# Edits to an antibody Fv against ribosomal protein eL38B

The target is large ribosomal subunit protein eL38B from Schizosaccharomyces pombe.

Target sequence: MPRQVTDIKLFLQLAHRGDATSARVKKNQNKAVKFKLRCSRYLYTLVVADAKKAEKLRQSLPPALTVTEVGKKA

Starting Fv, numbered sequentially along each chain: VH: QVQLVQSGAEVKKPGASVKVSCKAFGYTFTDSVIHWVRQAPGQGLEWVGWIYPGSGRTRYAQKFQGRVTMTRDTSISTAYMELSRLRSDDTAVYYCAREDLRREAIAFDYWGQGTMVTVSS VL: DIQMTQSPSSVSASVGDRVTIACQASQSVLLYLNWYQQRPGKAPQLLIYKASNLHSGVPSRFSGSGSGTDFTLTINSLQPEDFATYYCQQTVKYPFTFGGGTKLEIK

Here is the predicted structure of the unmutated complex.
Amino acid sequence: MPRQVTDIKLFLQLAHRGDATSARVKKNQNKAVKFKLRCSRYLYTLVVADAKKAEKLRQSLPPALTVTEVGKKA
Amino acid sequence: QVQLVQSGAEVKKPGASVKVSCKAFGYTFTDSVIHWVRQAPGQGLEWVGWIYPGSGRTRYAQKFQGRVTMTRDTSISTAYMELSRLRSDDTAVYYCAREDLRREAIAFDYWGQGTMVTVSS
Amino acid sequence: DIQMTQSPSSVSASVGDRVTIACQASQSVLLYLNWYQQRPGKAPQLLIYKASNLHSGVPSRFSGSGSGTDFTLTINSLQPEDFATYYCQQTVKYPFTFGGGTKLEIK
């Protein structure tokens, strides 16, 4: 089930959860970066408008999480 | 109605292994992560690790890496923690505790009654 | 590891008093701090999660506040059943560390 998250810190805590398996990262045309985190019950989505914050979040994702970049570079 | 019931007390010698069980009641076992926490007599709480019953994925505190194994049997809603090469400073009450995955926070809302493991020569 | 330091290590108070217990983290844990109550001979019980959210069934005389590195548990109008040891816990980085505990004794 999709579920929107607006707090980067909550998203990162969810990414460290035992049921988190994968994430998808997509850079939109408007510079916003969309993260999708697959957990057992929900697909959590987060939109990060600031490219620097998005890059820090990407680098902070746990190593056990399979991260996929979706689409081509703009 | 949520309840975690642990196996009984154990007395072990140094170098042995112990396997503690934690049976879950009153909820869907795969809707949670099971954490293990220990408490030496008269001491505070120490996180050992977790297992996610849905996949069997685990994470261990570094100090236990190589000595602890967490498993589960989803058919009987039971989690296990096995600690090997026991030392006297492993003497503690070992708790299992539930993290409810429907909550958007890591918090341990239900705990087992604890299993005393005594390691003595 | 993130070290969690509680103060005081013990406190003695009377029924009806207001008690505060402090918890300090060695680095920011944001809002990801829990409080547990452990009565003698019993397993811990969740009181507060994410710094200030009261767990279901916990009396409203309990409250939590703080963020970053400094957190407080407050018990308003202390009751006899509040005799216990209280632990804070961070859940931002592995290993999830607990404070050393604060033992509350009722006069």
């Amino acid at each position: 089930m999709p579920r929107q998250v607006t707090d980067i810190k909550l998203f990162l805590q969810l990414a460290h959860r035992g049921d988190a398996t994968s994430a998808r990262v997509k850079k939109n045309q408007n510079k916003a970066v969309k993260f999708k985190l697959r957990c057992s019950r929900y697909l959590y989505t987060l939109v990060v408008a600031d490219a620097k914050k998005a890059e820090k979040l990407r680098q902070s994702l746990p190593p056990a999480l399979t991260v996929t970049e979706v689409g081509k570079k703009a | 109605q949520v309840q975690l019931v642990q196996s009984g007390a154990e007395v072990k010698k140094p170098g042995a292994s112990v396997k503690v069980s934690c049976k879950a009641f009153g909820y869907t076992f795969t809707d949670s992560v099971i954490h293990w926490v220990r408490q030496a007599p008269g001491q505070g709480l120490e996180w050992v690790g977790w297992i996610y019953p849905g996949s069997g994925r685990t994470r261990y505190a570094q100090k236990f890496q190589g000595r602890v194994t967490m498993t589960r049997d989803t058919s009987i809603s039971t989690a296990y923690m096995e600690l090997s090469r026991l030392r006297s400073d492993d003497t503690a009450v070992y708790y299992c505790a539930r993290e409810d995955l429907r909550r958007e926070a890591i918090a341990f809302d239900y705990w087992g009654q604890g299993t005393m493991v005594t390691v003595s020569s | 590891d993130i070290q969690m330091t509680q103060s005081p290590s013990s406190v003695s108070a009377s029924v009806g008093d207001r008690v505060t217990i402090a918890c300090q983290a060695s680095q920011s844990v944001l809002l990801y701090l829990n409080w547990y109550q452990q009565r003698p001979g019993k397993a811990p019980q969740l009181l507060i999660y994410k710094a200030s959210n009261l767990h279901s069934g916990v009396p409203s005389r309990f409250s939590g506040s703080g963020s970053g590195t400094d957190f407080t548990l407050t018990i308003n109008s202390l009751q006899p059943e509040d005799f216990a040891t209280y632990y804070c816990q961070q859940t931002v980085k592995y290993p999830f560390t607990f404070g050393g505990g604060t033992k509350l004794e009722i006069k």

All structures and binding effects described here come from computation, not from measurement.

(1) The first candidate changes light Ala51 to Thr in CDR-L2. The starting design, its parent, cannot be placed reliably on the target, so the contacts of the alanine are unknown. The edit is predicted to leave binding about unchanged and is not kept. Thr51 makes no lasting contact with the target, which may be why it matters so little.

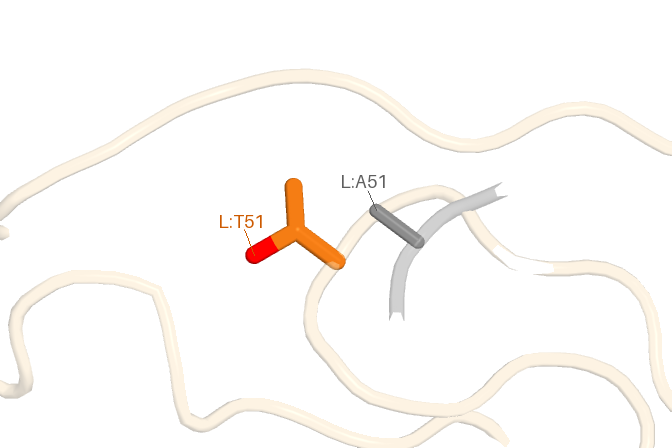
Light Ala51 to Thr, with the old side chain gray and the new one orange; target residues, blue in the close-ups, are too distant to be drawn here. Here and below, any dashes link polar atoms that lie close in one sampled model; the discussion ignores those that don't recur across predictions.

(2) Light Tyr32 to Ser replaces an aromatic residue of CDR-L1, whose partners in the parent are likewise unknown. Should the binder carry this edit, its affinity is expected to fall, so the parent stays. The position of the binder remains uncertain, and no contact explains the loss. One possibility is that a small polar side chain offers too little surface for packing.

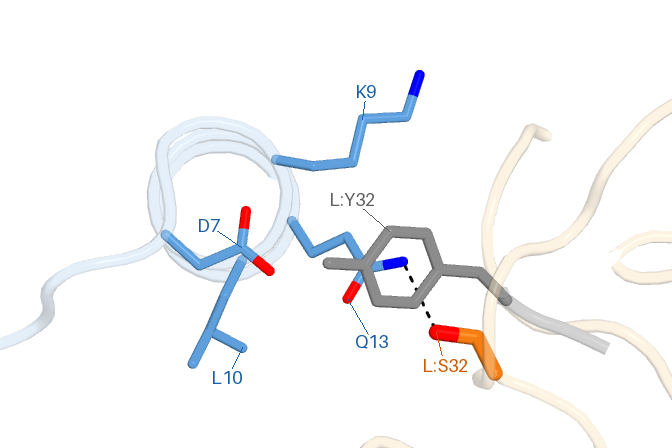
Light Tyr32 to Ser, with target Asp7, Lys9, Leu10 and Gln13.

(3) Heavy Val33 to Thr exchanges a methyl group for a hydroxyl in CDR-H1, again with no reliable contacts for the old residue. Tighter binding is computed for this candidate, which becomes the parent. The complex now has a defined arrangement, yet Thr33 has no persistent target partner. The contacts do not explain the gain, which may be indirect.

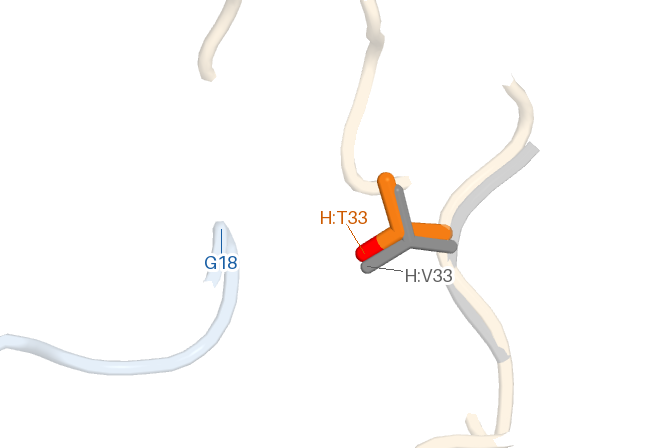
Heavy Val33 to Thr, with target Gly18.

(4) This candidate combines heavy Tyr52 to Lys in CDR-H2 with light Thr91 to His in CDR-L3. In the parent, Tyr52 lies against target Gly18 and Asp19, and the backbone of Thr91 hydrogen-bonds to target Gln13. The candidate's affinity is estimated to be far lower than the parent's, and both edits are dropped. The binder no longer settles into a reliable position. Glycine leaves the target backbone exposed to a flat ring, so losing the tyrosine may be costly, but the two edits cannot be separated.

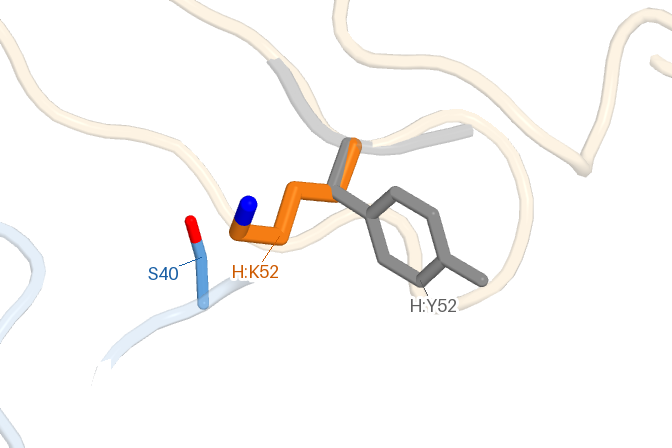
Heavy Tyr52 to Lys, with target Ser40 and the old binder superimposed on the new pose.

(5) Light Thr91 to Lys alters only the residue whose backbone bonds to target Gln13. With the parent as the baseline, the edit slightly lowers predicted affinity and is not kept. Lys91 holds no steady contact, and light Leu30 leaves target Lys9. Heavy Tyr52 gains a hydrogen bond to target Ser40, and heavy Glu104 meets target Leu10 and Leu14, apparently without making up the loss. A longer side chain may disturb how the light chain sits on the target helix.

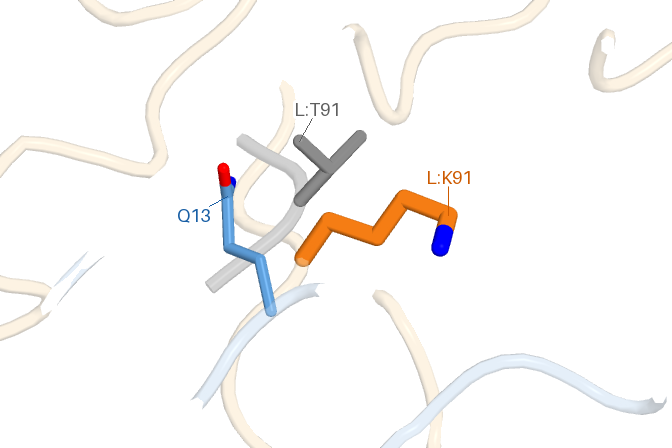
Light Thr91 to Lys, with target Gln13.

(6) Heavy Arg57 to Leu in CDR-H2 is paired with light Thr91 to Phe. Arg57 rests on target Gly18 and hydrogen-bonds to the backbone of target Ala20, while Thr91 has its backbone bond to target Gln13. The modelled verdict is that the pair strongly destabilizes binding, and the parent stays. No dependable arrangement of the complex remains. Leucine cannot supply arginine's side-chain hydrogen bonds, and phenylalanine again adds bulk at light position 91, so either edit or both could be responsible.

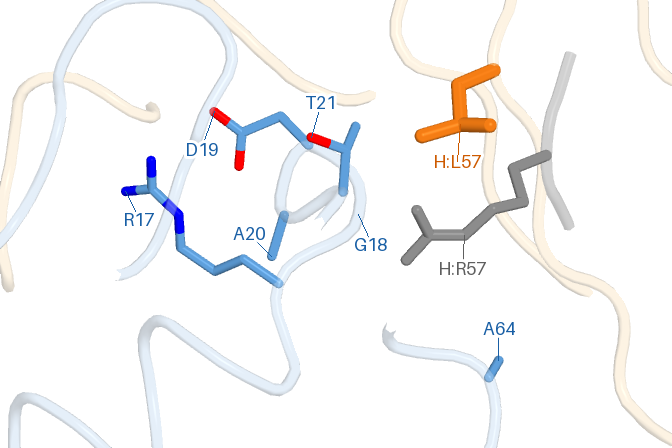
Heavy Arg57 to Leu, with target Arg17 through Thr21 and Ala64.

(7) Heavy Ser55 to Asn in CDR-H2 and light Val29 to Asp in CDR-L1 replace two residues that lack regular contact with the target. Together they are predicted to strengthen binding, and both are carried forward. Asn55 hydrogen-bonds to the backbone of target Gly18, and the backbone of Asp29 bonds to target Lys9. Heavy Glu104 also settles against target Leu10 and Tyr44. The longer reach of asparagine plausibly suits the exposed loop backbone, although neither edit can be credited alone.

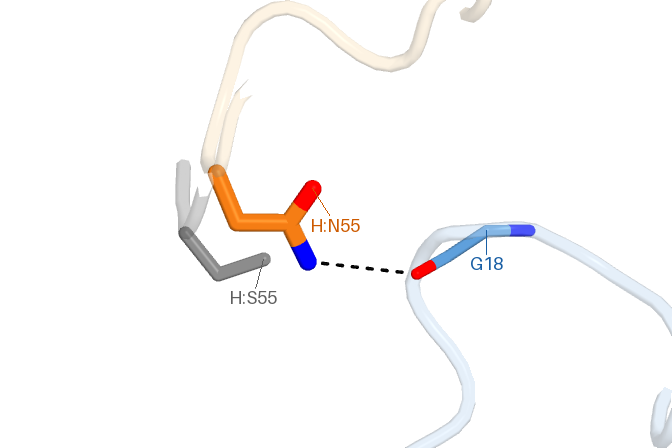
Heavy Ser55 to Asn, with target Gly18.

(8) The next edits are heavy Ile106 to Pro in CDR-H3 and light Val92 to Asn in CDR-L3. Ile106 packs against target Gln13, whereas Val92 has no lasting partner. Should the binder carry both, its affinity is expected to hold roughly steady, so the parent is retained. Pro106 keeps the Gln13 contact, and Asn92 only grazes that residue. Heavy Arg57 moves its hydrogen bond from the backbone of target Ala20 to that of Arg17. Heavy Arg102 gains a backbone bond to target Arg3 but approaches the like charge of target Arg41. Heavy Glu104 loses its salt bridge to target Arg3 and its packing with target Tyr44. These changes appear to cancel.

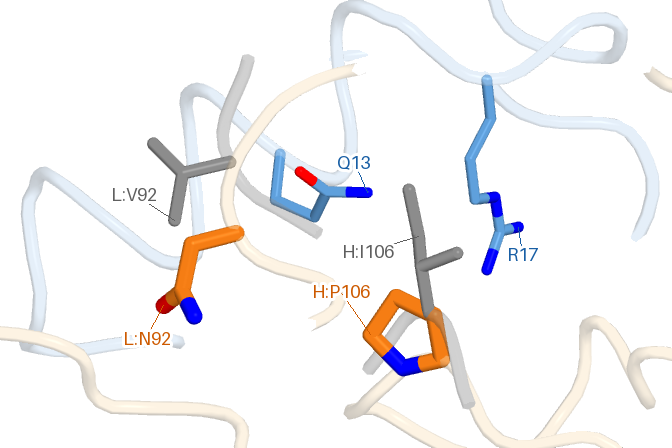
Heavy Ile106 to Pro and light Val92 to Asn, with target Gln13 and Arg17.

(9) Heavy Ile106 to Pro and light Val92 to Asn return alongside heavy Ala105 to Lys, at a CDR-H3 residue that only brushes target Gln13. The computation gives tighter binding, and all three edits enter the parent. Pro106 still meets Gln13, while neither Lys105 nor Asn92 steadily engages the target. Heavy Glu104 gains a hydrogen bond to target Tyr44, and light Tyr32 loses contact with target Lys9. Only Lys105 distinguishes this candidate from the previous one, so it appears to supply the gain in this background, perhaps by positioning its neighbour Glu104.

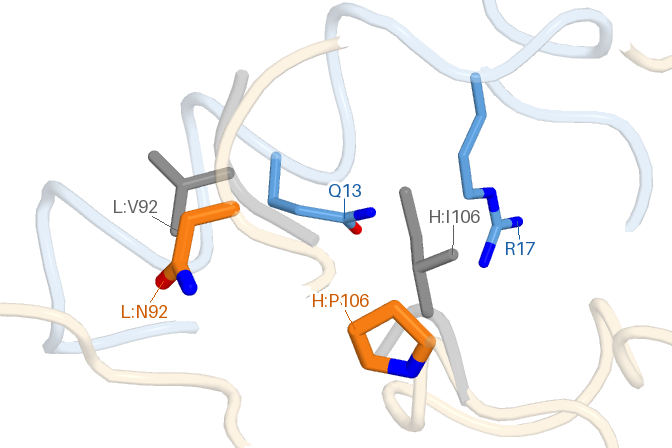
Heavy Ile106 to Pro and light Val92 to Asn in candidate 9, with target Gln13 and Arg17.

(10) Heavy Asp31 to Gln replaces a CDR-H1 residue that forms a salt bridge with target Arg41. Affinity is estimated to be lower than that of the parent, and the aspartate stays. Gln31 finds no stable partner, and heavy Arg102 now lies close to target Arg41. The edit probably trades an attraction for a repulsion at this basic loop.

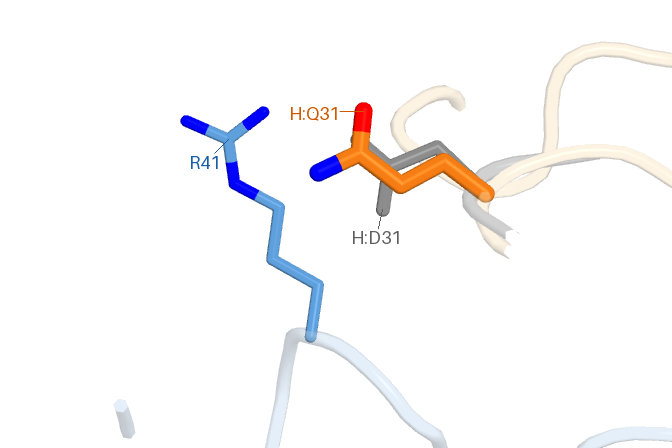
Heavy Asp31 to Gln, with target Arg41.

(11) Heavy Arg103 to Phe in CDR-H3 accompanies light Ala51 to Asp. Arg103 hydrogen-bonds through its backbone to target Arg17, and Ala51 has no regular contact. Against the parent, the pair keeps predicted affinity near baseline and is not adopted. Phe103 preserves the bond, which needs no particular side chain, and Asp51 stays unengaged. Heavy Glu104 loses its contacts with target Arg3 and Leu14. New contacts from heavy Arg57, Arg102 and Lys105, to target Ala64, Arg3 and Leu10 respectively, may compensate.

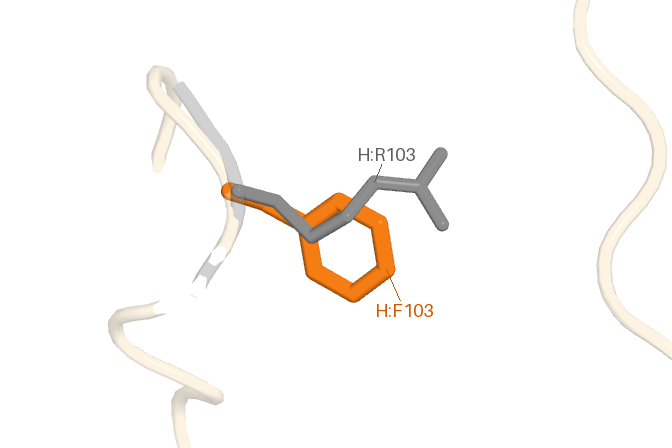
Heavy Arg103 to Phe, with no target residue near enough to be drawn.

(12) Light Tyr32 to Leu replaces a ring that now rests on target Leu10 and Gln13. The edit is modelled as stabilizing for binding and is carried forward. Leu32 keeps both contacts, and heavy Pro106 now also reaches target Leu10. Given the earlier result with serine, this site seems to need a nonpolar surface, which leucine may provide while leaving more room for CDR-H3 than tyrosine does.

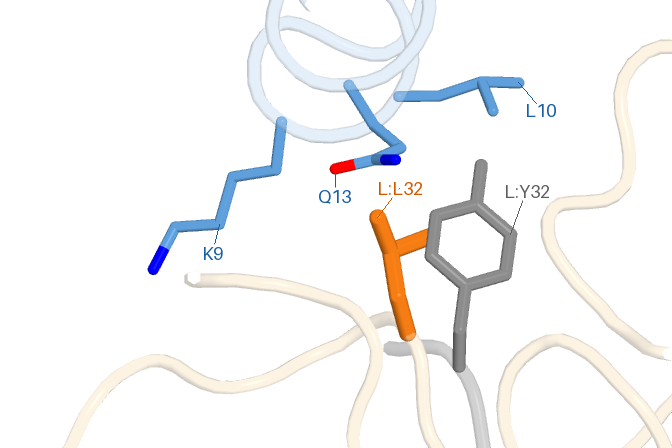
Light Tyr32 to Leu, with target Lys9, Leu10 and Gln13.

(13) Heavy Arg59 to Thr in CDR-H2 is combined with heavy Glu99 to Gln in CDR-H3. The old residues make only glancing contact, with target His16 and Arg17 respectively. The pair weakens predicted binding and is dropped. Thr59 is disengaged, while Gln99 hydrogen-bonds to target Gln13 and lies against target Arg17. Heavy Trp50 gains a bond to the backbone of target His16, and light Asp29 a salt bridge to target Lys56. However, Trp50 stops packing against target Arg17, and target Gly18 loses both its bond to heavy Asn55 and its packing with heavy Arg57. The looser hold on this loop, or the removal of an acid near target Arg17, may outweigh the additions; neither edit is tested alone.

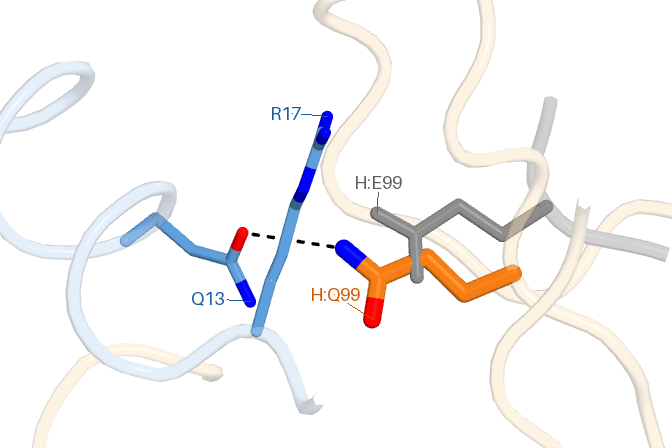
Heavy Glu99 to Gln, with target Gln13 and Arg17.

(14) Light Leu32 to Trp enlarges the side chain that sits against target Leu10 and Gln13. Should the binder carry it, affinity is expected to fall, so leucine stays. Trp32 covers both residues and target Lys9 as well. New polar contacts join heavy Arg102, light Asp29 and light Thr91 to target Tyr42, Lys9 and Gln13 respectively. Yet heavy Pro106 comes away from target Leu10 and Gln13, and light Tyr94 loses its packing with target His16. The large ring probably displaces its neighbours, consistent with leucine also being favored over tyrosine.

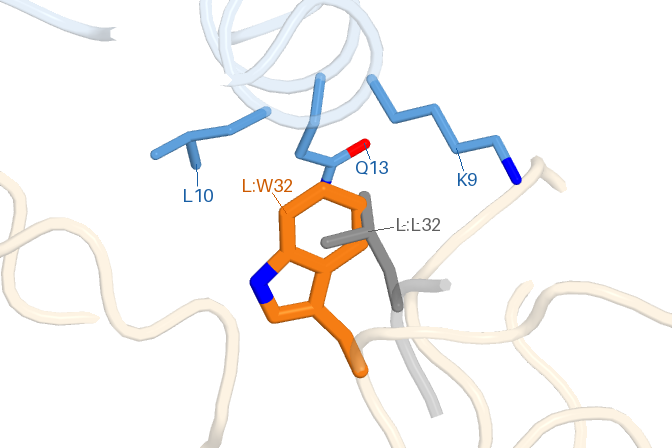
Light Leu32 to Trp, with target Lys9, Leu10 and Gln13.

The best design overall is candidate 12, which has a confidently modelled interface and is predicted to bind far better than the start. It carries heavy Val33 to Thr, Ser55 to Asn, Ala105 to Lys and Ile106 to Pro, with light Val29 to Asp, Tyr32 to Leu and Val92 to Asn.

Final sequence: VH: QVQLVQSGAEVKKPGASVKVSCKAFGYTFTDSTIHWVRQAPGQGLEWVGWIYPGNGRTRYAQKFQGRVTMTRDTSISTAYMELSRLRSDDTAVYYCAREDLRREKPAFDYWGQGTMVTVSS VL: DIQMTQSPSSVSASVGDRVTIACQASQSDLLLLNWYQQRPGKAPQLLIYKASNLHSGVPSRFSGSGSGTDFTLTINSLQPEDFATYYCQQTNKYPFTFGGGTKLEIK

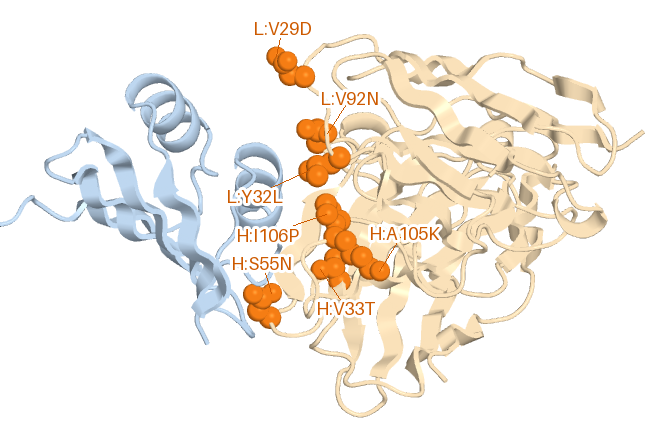
The final complex, with the target pale blue, the binder pale orange and side chains that differ from the start as orange spheres.

On the target loop from Arg17 to Ala20, the predictions favor aromatic packing from heavy Trp50 and Tyr52, with hydrogen-bond donors such as heavy Asn55 and Arg57 reaching its backbone. Heavy Leu101 and Arg103 hold target Arg17 through their own backbones. Target Arg41 and Arg3 are met by acids, heavy Asp31 and Glu104 respectively, and Glu104 also engages target Leu10, Leu14 and Tyr44. On the helix, the predictions favor compact nonpolar side chains, light Leu32 and heavy Pro106, against target Leu10 and Gln13. Light Asp29, Phe96 and Tyr94 complete this face at target Lys9, Gln13 and His16.

The predictions disfavor neutralizing heavy Asp31 and placing a very small or very bulky residue at light position 32. They also argue against enlarging light Thr91 or replacing heavy Tyr52 or Arg57, although that evidence comes mostly from paired edits. Added contacts appear not to help when they cost the existing packing on the target's loop or helix.